Interviewer: The target is the UPF0250 protein DKW60_18310, from Pseudomonadota, and the starting design is an 85-residue helical minibinder.

Target: MSEEQESLIDFPCDFMIKAMGKTDSDFHQNVVEIGHRHDPKFDVTRIVARESKNGTYTSLSVTVYAESKPHLDKIYQDLFDNEHVLWAL

Starting design: DSEYEELMEMMLEEIVEIVMEEISVEAQKIYAEQIERAIRMFKSRILPEVSEKSRPVVMRFLAMLRALLRYLERRIEEEEEEEQQ

Predicted structure:
Amino acid sequence: MSEEQESLIDFPCDFMIKAMGKTDSDFHQNVVEIGHRHDPKFDVTRIVARESKNGTYTSLSVTVYAESKPHLDKIYQDLFDNEHVLWAL
Amino acid sequence: DSEYEELMEMMLEEIVEIVMEEISVEAQKIYAEQIERAIRMFKSRILPEVSEKSRPVVMRFLAMLRALLRYLERRIEEEEEEEQQ
Repeated sequence: MSEEQESLIDFPCDFMIKAMGKTDSDFHQNVVEIGHRHDPKFDVTRIVARESKNGTYTSLSVTVYAESKPHLDKIYQDLFDNEHVLWAL
Repeated sequence: DSEYEELMEMMLEEIVEIVMEEISVEAQKIYAEQIERAIRMFKSRILPEVSEKSRPVVMRFLAMLRALLRYLERRIEEEEEEEQQ
């Protein structure tokens, strides 16, 4: 008998990524496109937006359905490769 | 107010939220990696644009973020030790 639960993130699972970018840019649109690329059922209900104090920057809390660690890594990489994404956490 | 104060405040809030999250050790490791990457990106992209007068404030902010990352890394170590018991 073996239990591998101690080393798990239990994939597949929902995983929250925080992405930051400028409000007045294609940032939000690009994050939606990335989310949909990796999950056909992804839509705007999986995004919660928060603006900085004066609205110059936006933080998007994006819940993605990750099938595995390599899948999640690809999502992060697409975010980091996007010119409108300042960083992702 | 400087434009960097707004950016720094948002970055701090987002990192604090992650560091305080009650999540698995493996999720903590994923976030720790991304926090380190985000700090490096802030250093490379924002710090060169900062005036000399604002530089000490920004450097103190970066030290604070690194301290938060170290706190999360200690949590990871402590939880891994508990798994060994």

How does the design sit?

Designer: The structures and binding outcomes here are all computed, not measured. The binder's first helix lies across the target's strands. Its Met10 rests among target residues including Met20 and Tyr57, Glu6 hydrogen bonds to the target loop around Asn54, and Glu13, Glu14 and Glu17 face the target's Lys18 and Arg50. The second helix runs past the target's Phe15, Tyr76 and Phe80, and both helices touch its Trp87 and Leu89. Each mutant is compared with the incumbent, the best design so far.

Interviewer: What happens with Glu14 to Val, Ala38 to Gly, Met41 to Phe and Glu83 to Met in the binder?

Designer: The mutant is predicted to bind more weakly. Val14 cannot keep glutamate's salt bridges to the target's Lys18 and Arg50, Gly38 hardly reaches the target's Trp87, and Phe41 leaves both that ring and the target's Phe80. Any of these could contribute.

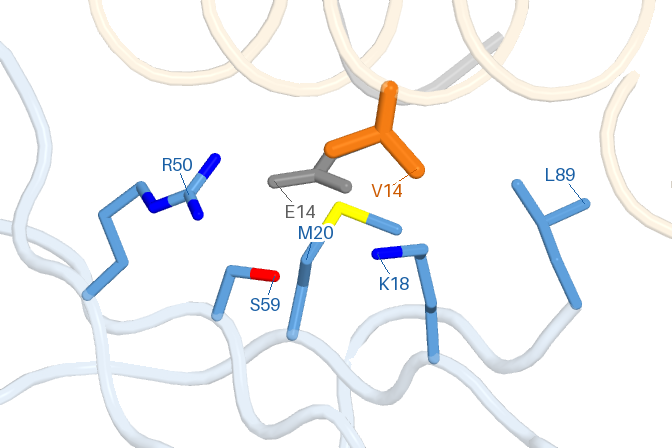
Glu14 to Val near the target's Lys18, Met20 and Arg50, with the old side chain gray, the new one orange and target residues blue. These views use one predicted model apiece and draw its polar contacts as dashes; the discussion ignores those that don't recur across predictions.

Interviewer: And Glu3 to Phe, Met11 to Ser, Glu17 to Leu and Ser24 to Ala?

Designer: Together they are expected to hurt. Ser11 and the backbone of Phe3 hydrogen bond to the target's Trp87 and Tyr57, respectively. But Leu17 gives up the salt bridges to the target's Lys18 and Arg50, which may outweigh those additions.

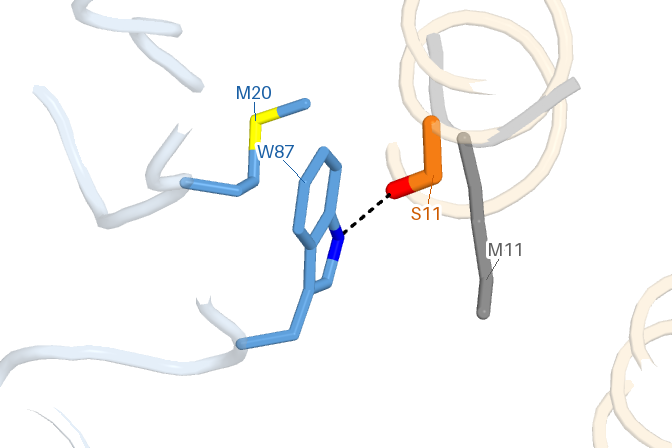
Met11 to Ser, with the target's Met20 and Trp87.

Interviewer: What about Val25 to Leu?

Designer: That is a predicted gain, and the mutant becomes the incumbent. Neither side chain holds a steady contact with the target in this comparison, so the interface offers no explanation. Leucine favors helices more than valine does and might steady the start of the second helix.

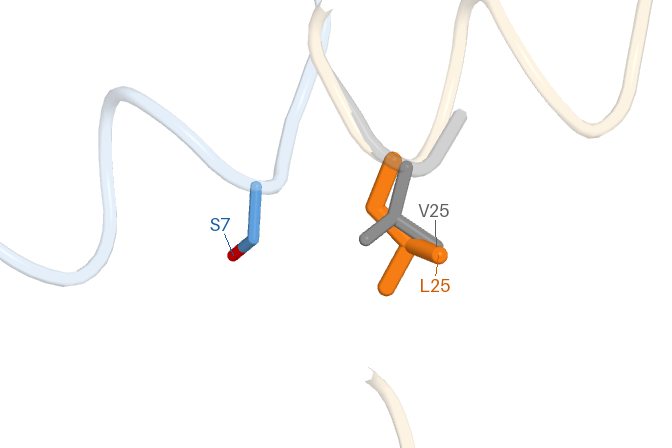
Val25 to Leu, with the target's Ser7.

Interviewer: Glu79 to Lys?

Designer: It is predicted to be harmless but no help, so it is not kept. The position is on the binder's third helix, and neither charge engages the target.

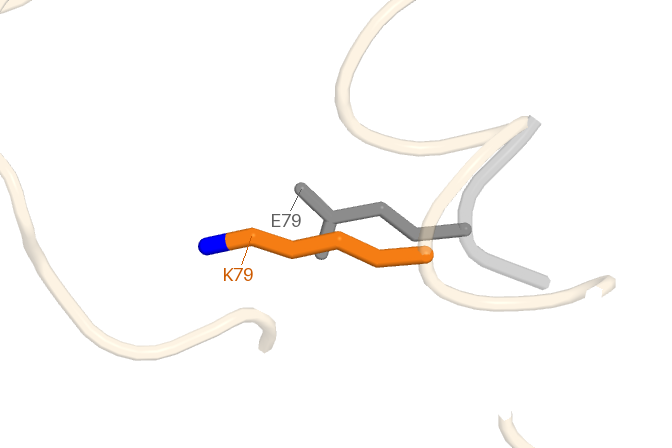
Glu79 to Lys, with no target residue close enough to draw.

Interviewer: How do Leu7 to Phe, Glu26 to Asp, Glu33 to Asp and Arg45 to Leu fare?

Designer: They bring a predicted loss. Asp26 gains hydrogen bonds to the target's backbone at Leu8 and Ile9. However, Phe7 leaves the target's Trp87, Asp33 loses a salt bridge to its Lys69, and Leu45 cannot replace arginine's bonds to its backbone at Val85 and Leu86.

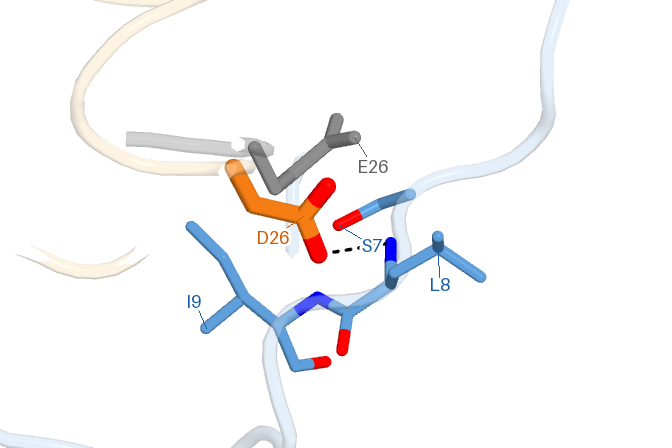
Glu26 to Asp, with the target's Ser7, Leu8 and Ile9.

Interviewer: Take Glu9 to Val, Met11 to Ile, Ile18 to Leu and Arg37 to Ser.

Designer: This mutant is predicted to bind much more weakly. Val9 drops a salt bridge to the target's Lys53, Leu18 slips off its Lys18, and short Ser37 reaches neither its Gln77 nor its Phe80. Ile11 adds contact with the target's Met20, apparently too little to compensate.

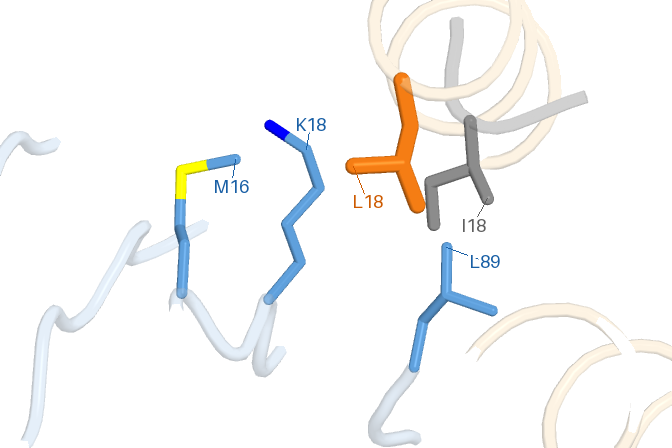
Ile18 to Leu, with the target's Met16, Lys18 and Leu89.

Interviewer: What of Met10 to Phe, Ser24 to Asn, Tyr31 to Arg and Met41 to Gln?

Designer: The set is predicted to be helpful, and all four pass into the new incumbent. Phe10 keeps methionine's neighbors and also lies against the target's Met20 and Arg50. Asn24 hydrogen bonds to the target's backbone at Leu8, and Gln41 does so at Leu86. Arg31 retains tyrosine's bond to the target's Met16 backbone, adding bonds to its Leu89 backbone and Tyr76. Satisfying exposed backbone groups plausibly helps, though no one substitution can take the credit.

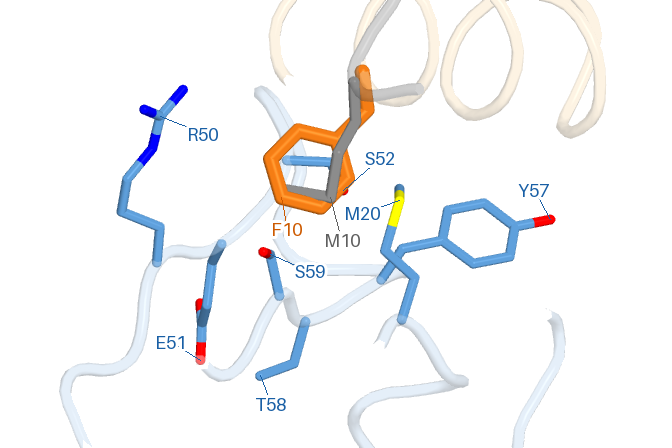
Met10 to Phe, with target residues including Met20, Arg50 and Tyr57.

Interviewer: Then Met11 to Leu, Glu13 to Leu, Leu25 to Tyr and Arg37 to Phe?

Designer: The result is a large predicted loss. Leu13 forfeits the salt bridge to the target's Arg50. Phe37 still leans on the target's Phe80 but cannot hydrogen bond to its Gln77, and Tyr25 leaves its Ser7, which Leu25 touches in this incumbent. Leu11's added contact with the target's Met20 seems a poor trade.

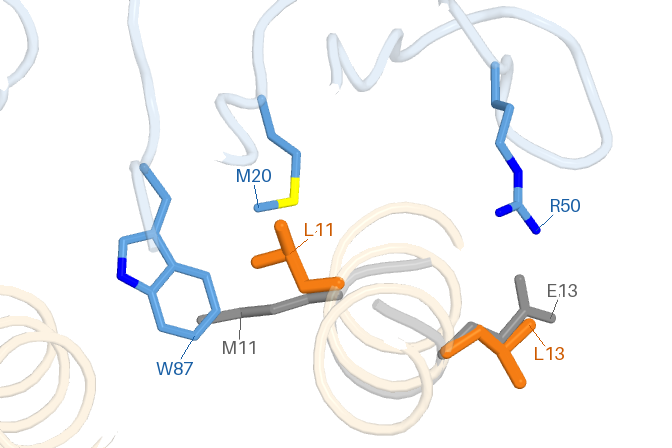
Met11 to Leu and Glu13 to Leu, with the target's Met20, Arg50 and Trp87.

Interviewer: Consider Glu14 to Lys, Glu26 to Gln, Phe42 to Val and Glu83 to Lys.

Designer: These are expected to hurt badly. Lys14 puts a positive charge beside the target's Lys18 and Arg50, where glutamate pairs with both, and the binder's Glu17 loses that arginine too. Val42 still touches the target's Trp87, with a smaller side chain, while Lys83 drops a hydrogen bond to its Ser7. The charge reversal at 14 is one suspect among several.

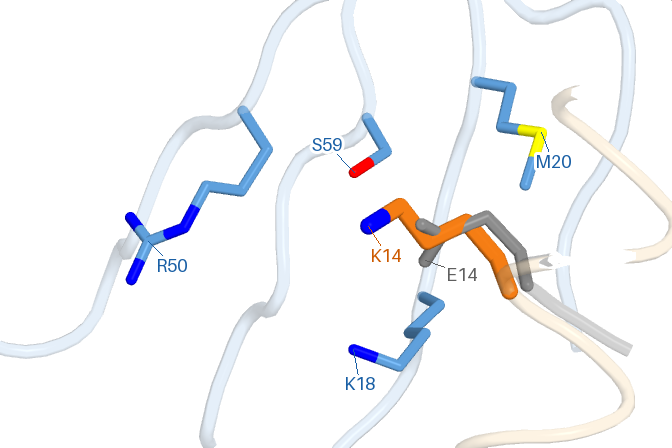
Glu14 to Lys, with the target's Lys18, Met20, Arg50 and Ser59.

Interviewer: And Glu14 to Trp, Leu25 to Glu, Arg31 to Val and Arg37 to Met?

Designer: Much weaker binding is predicted. Trp14 spreads as far as the target's Trp87 and Leu89 but makes no salt bridges. Val31 and Met37 lose the arginines' hydrogen bonds and only graze the target. Broader nonpolar contact apparently cannot replace these polar pairings.

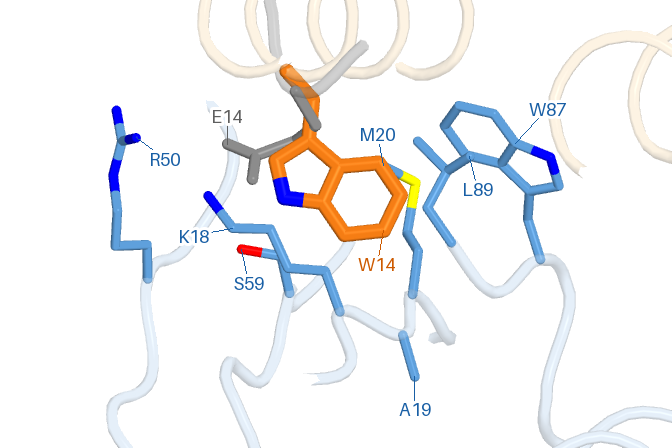
Glu14 to Trp, with target residues including Lys18, Arg50, Trp87 and Leu89.

Interviewer: What does Phe42 to Ile do alone?

Designer: It is predicted to be very harmful. Phenylalanine rests against the target's Trp87, whereas the shorter, branched isoleucine finds no steady contact. The binder's Leu7 and Ala38 also lose that tryptophan, suggesting that Phe42 organizes the whole cluster.

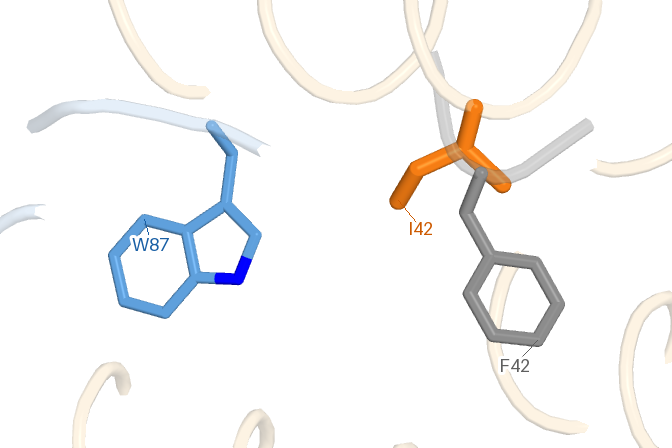
Phe42 to Ile, with the target's Trp87.

Interviewer: Asp1 to His?

Designer: Predicted binding is essentially unchanged, and the incumbent stays. Neither residue at this tip of the binder settles against the target.

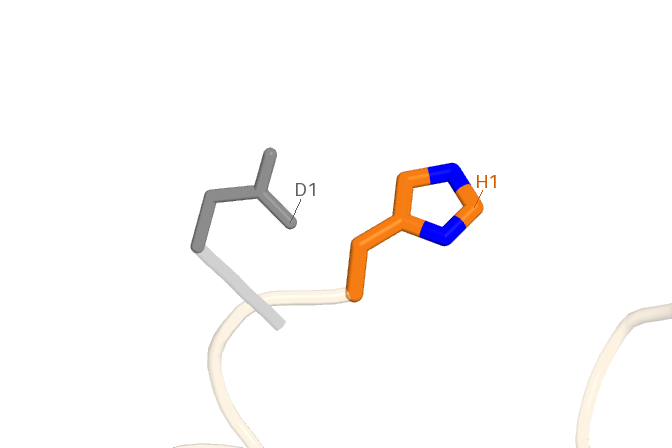
Asp1 to His, with the old binder laid onto the new pose and no target residue close enough to draw.

Interviewer: How about Leu25 to Asn, Glu26 to Ile, Gln41 to Ile and Glu83 to Tyr?

Designer: A large loss is predicted. Asn25 and Tyr83 both lose touch with the target's Ser7, while Ile26 keeps glutamate's neighbors. Ile41 shifts from the target's Trp87 to its Phe80 and has no polar group for its Leu86 backbone. The cost may be shared between these sites.

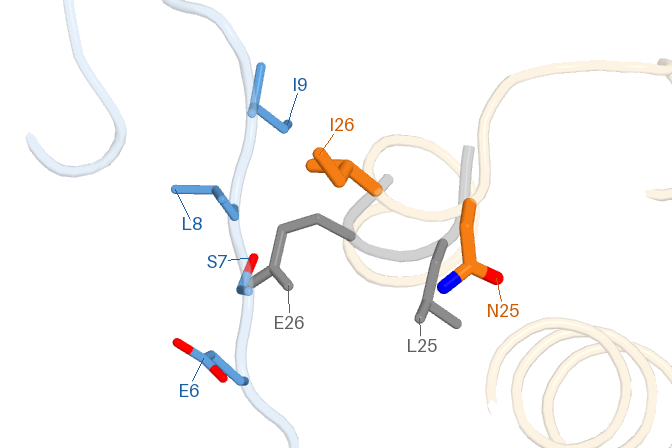
Glu26 to Ile and Leu25 to Asn, with the target's Glu6, Ser7, Leu8 and Ile9.

Interviewer: And Phe42 to Trp?

Designer: That is expected to hurt severely. Trp42 hydrogen bonds to the target's Leu86 backbone but no longer nestles against its Trp87, and the binder's Leu7 loses that ring too. Since smaller and larger replacements both fare badly, the site probably needs phenylalanine's particular shape.

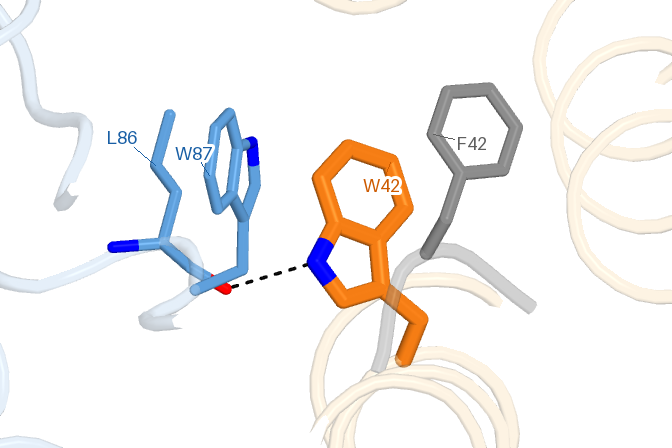
Phe42 to Trp, with the target's Leu86 and Trp87.

Interviewer: What comes of Glu14 to Lys, Glu26 to Ile, Ala38 to Gly and Gln41 to Ser?

Designer: The mutant is predicted to bind more weakly. Lys14 again lacks the salt bridges, and Ile26 loses the target's Ile9. Gly38 and Ser41 withdraw from the target's Trp87, and serine misses its Leu86 backbone bond. The earlier Lys14 mutant fares worse still, perhaps because it also replaces Phe42.

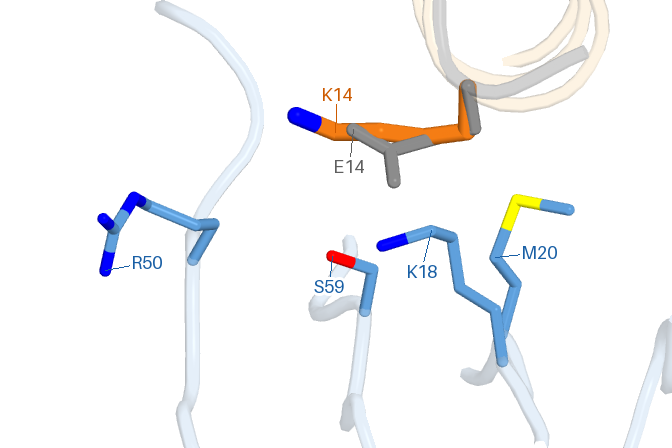
Glu14 to Lys, beside the target's Lys18, Met20, Arg50 and Ser59.

Interviewer: Phe10 to His?

Designer: It is predicted to be harmful. Histidine hydrogen bonds to the target's Ser59 but loses phenylalanine's contact with its Glu51, Tyr57 and Thr58. A smaller, polar ring seems to cover this patch less well.

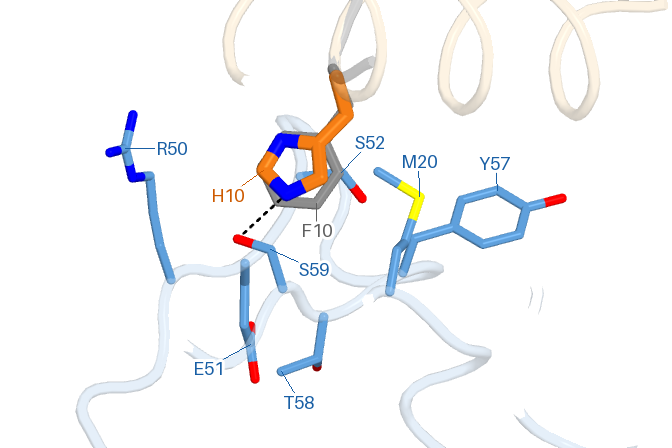
Phe10 to His, with target residues including Met20, Tyr57 and Ser59.

Interviewer: What about Leu7 to Glu?

Designer: This is a predicted loss. Leucine lies against the target's Tyr57 and Trp87, while glutamate abandons the tryptophan to hydrogen bond with the target's Ser52 and Asn54. The binder's Glu6 loses its own bonds there, so Glu7 appears to displace a neighbor while sacrificing nonpolar contact.

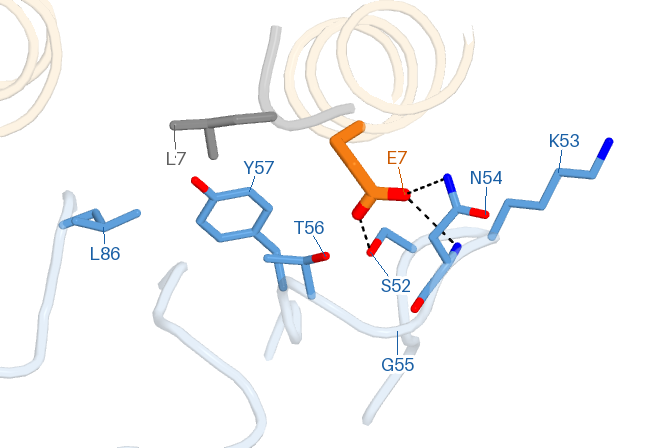
Leu7 to Glu, with target residues including Ser52, Asn54 and Tyr57.

Interviewer: And Phe10 to Leu?

Designer: It is predicted to be harmless, with no gain, so Phe10 stays. Leucine covers nearly the same patch, including the target's Tyr57 and Thr58, which histidine misses. That suggests nonpolar bulk matters more here than an aromatic ring.

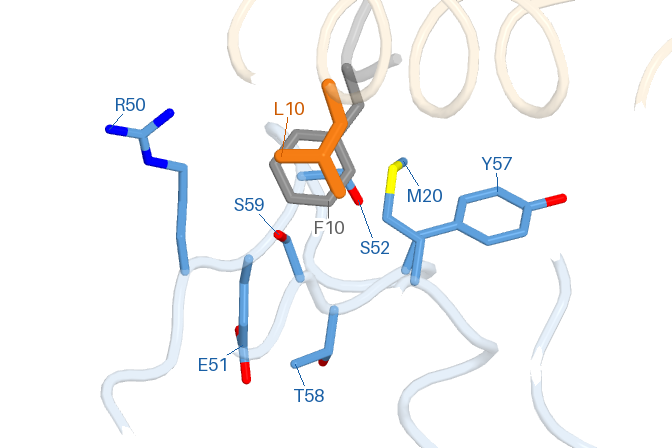
Phe10 to Leu, with target residues including Met20, Tyr57 and Thr58.

Interviewer: Which design is best overall?

Designer: The one carrying Val25 to Leu, Met10 to Phe, Ser24 to Asn, Tyr31 to Arg and Met41 to Gln. It is predicted to bind more tightly than the start, with a confidently modelled interface.

Final design: DSEYEELMEFMLEEIVEIVMEEINLEAQKIRAEQIERAIRQFKSRILPEVSEKSRPVVMRFLAMLRALLRYLERRIEEEEEEEQQ

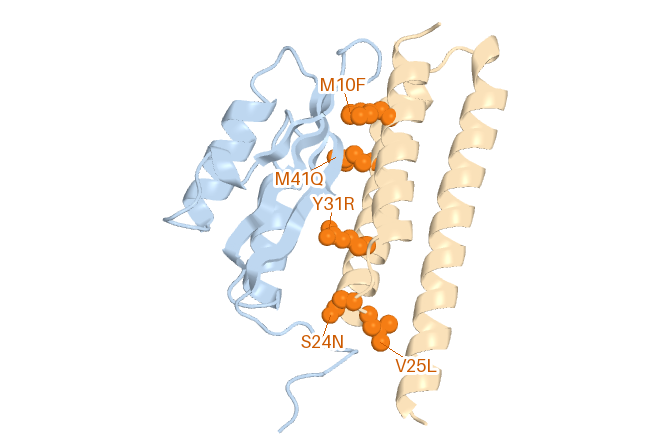
The whole final complex, with the target pale blue, the binder pale orange and side chains that differ from the start as orange spheres.

Interviewer: What does this target want from a binder?

Designer: The predictions favor nonpolar cover over the target's Trp87 and Tyr57: phenylalanine at binder position 42, leucine at 7, and phenylalanine or leucine at 10. Single substitutions support those choices, along with leucine over valine at 25.

On evidence from combined substitutions, they also favor glutamates at binder positions 13, 14 and 17, facing the target's Lys18 and Arg50, and at 9, facing its Lys53. Along the binder's second helix they favor long hydrogen-bonding side chains: Arg31, Gln41 and Arg45 for the target's backbone, and Arg37 for its Gln77.

They argue against resizing the binder's Phe42, putting polar residues at 7 or 10, and trading salt bridges or hydrogen bonds for extra nonpolar bulk.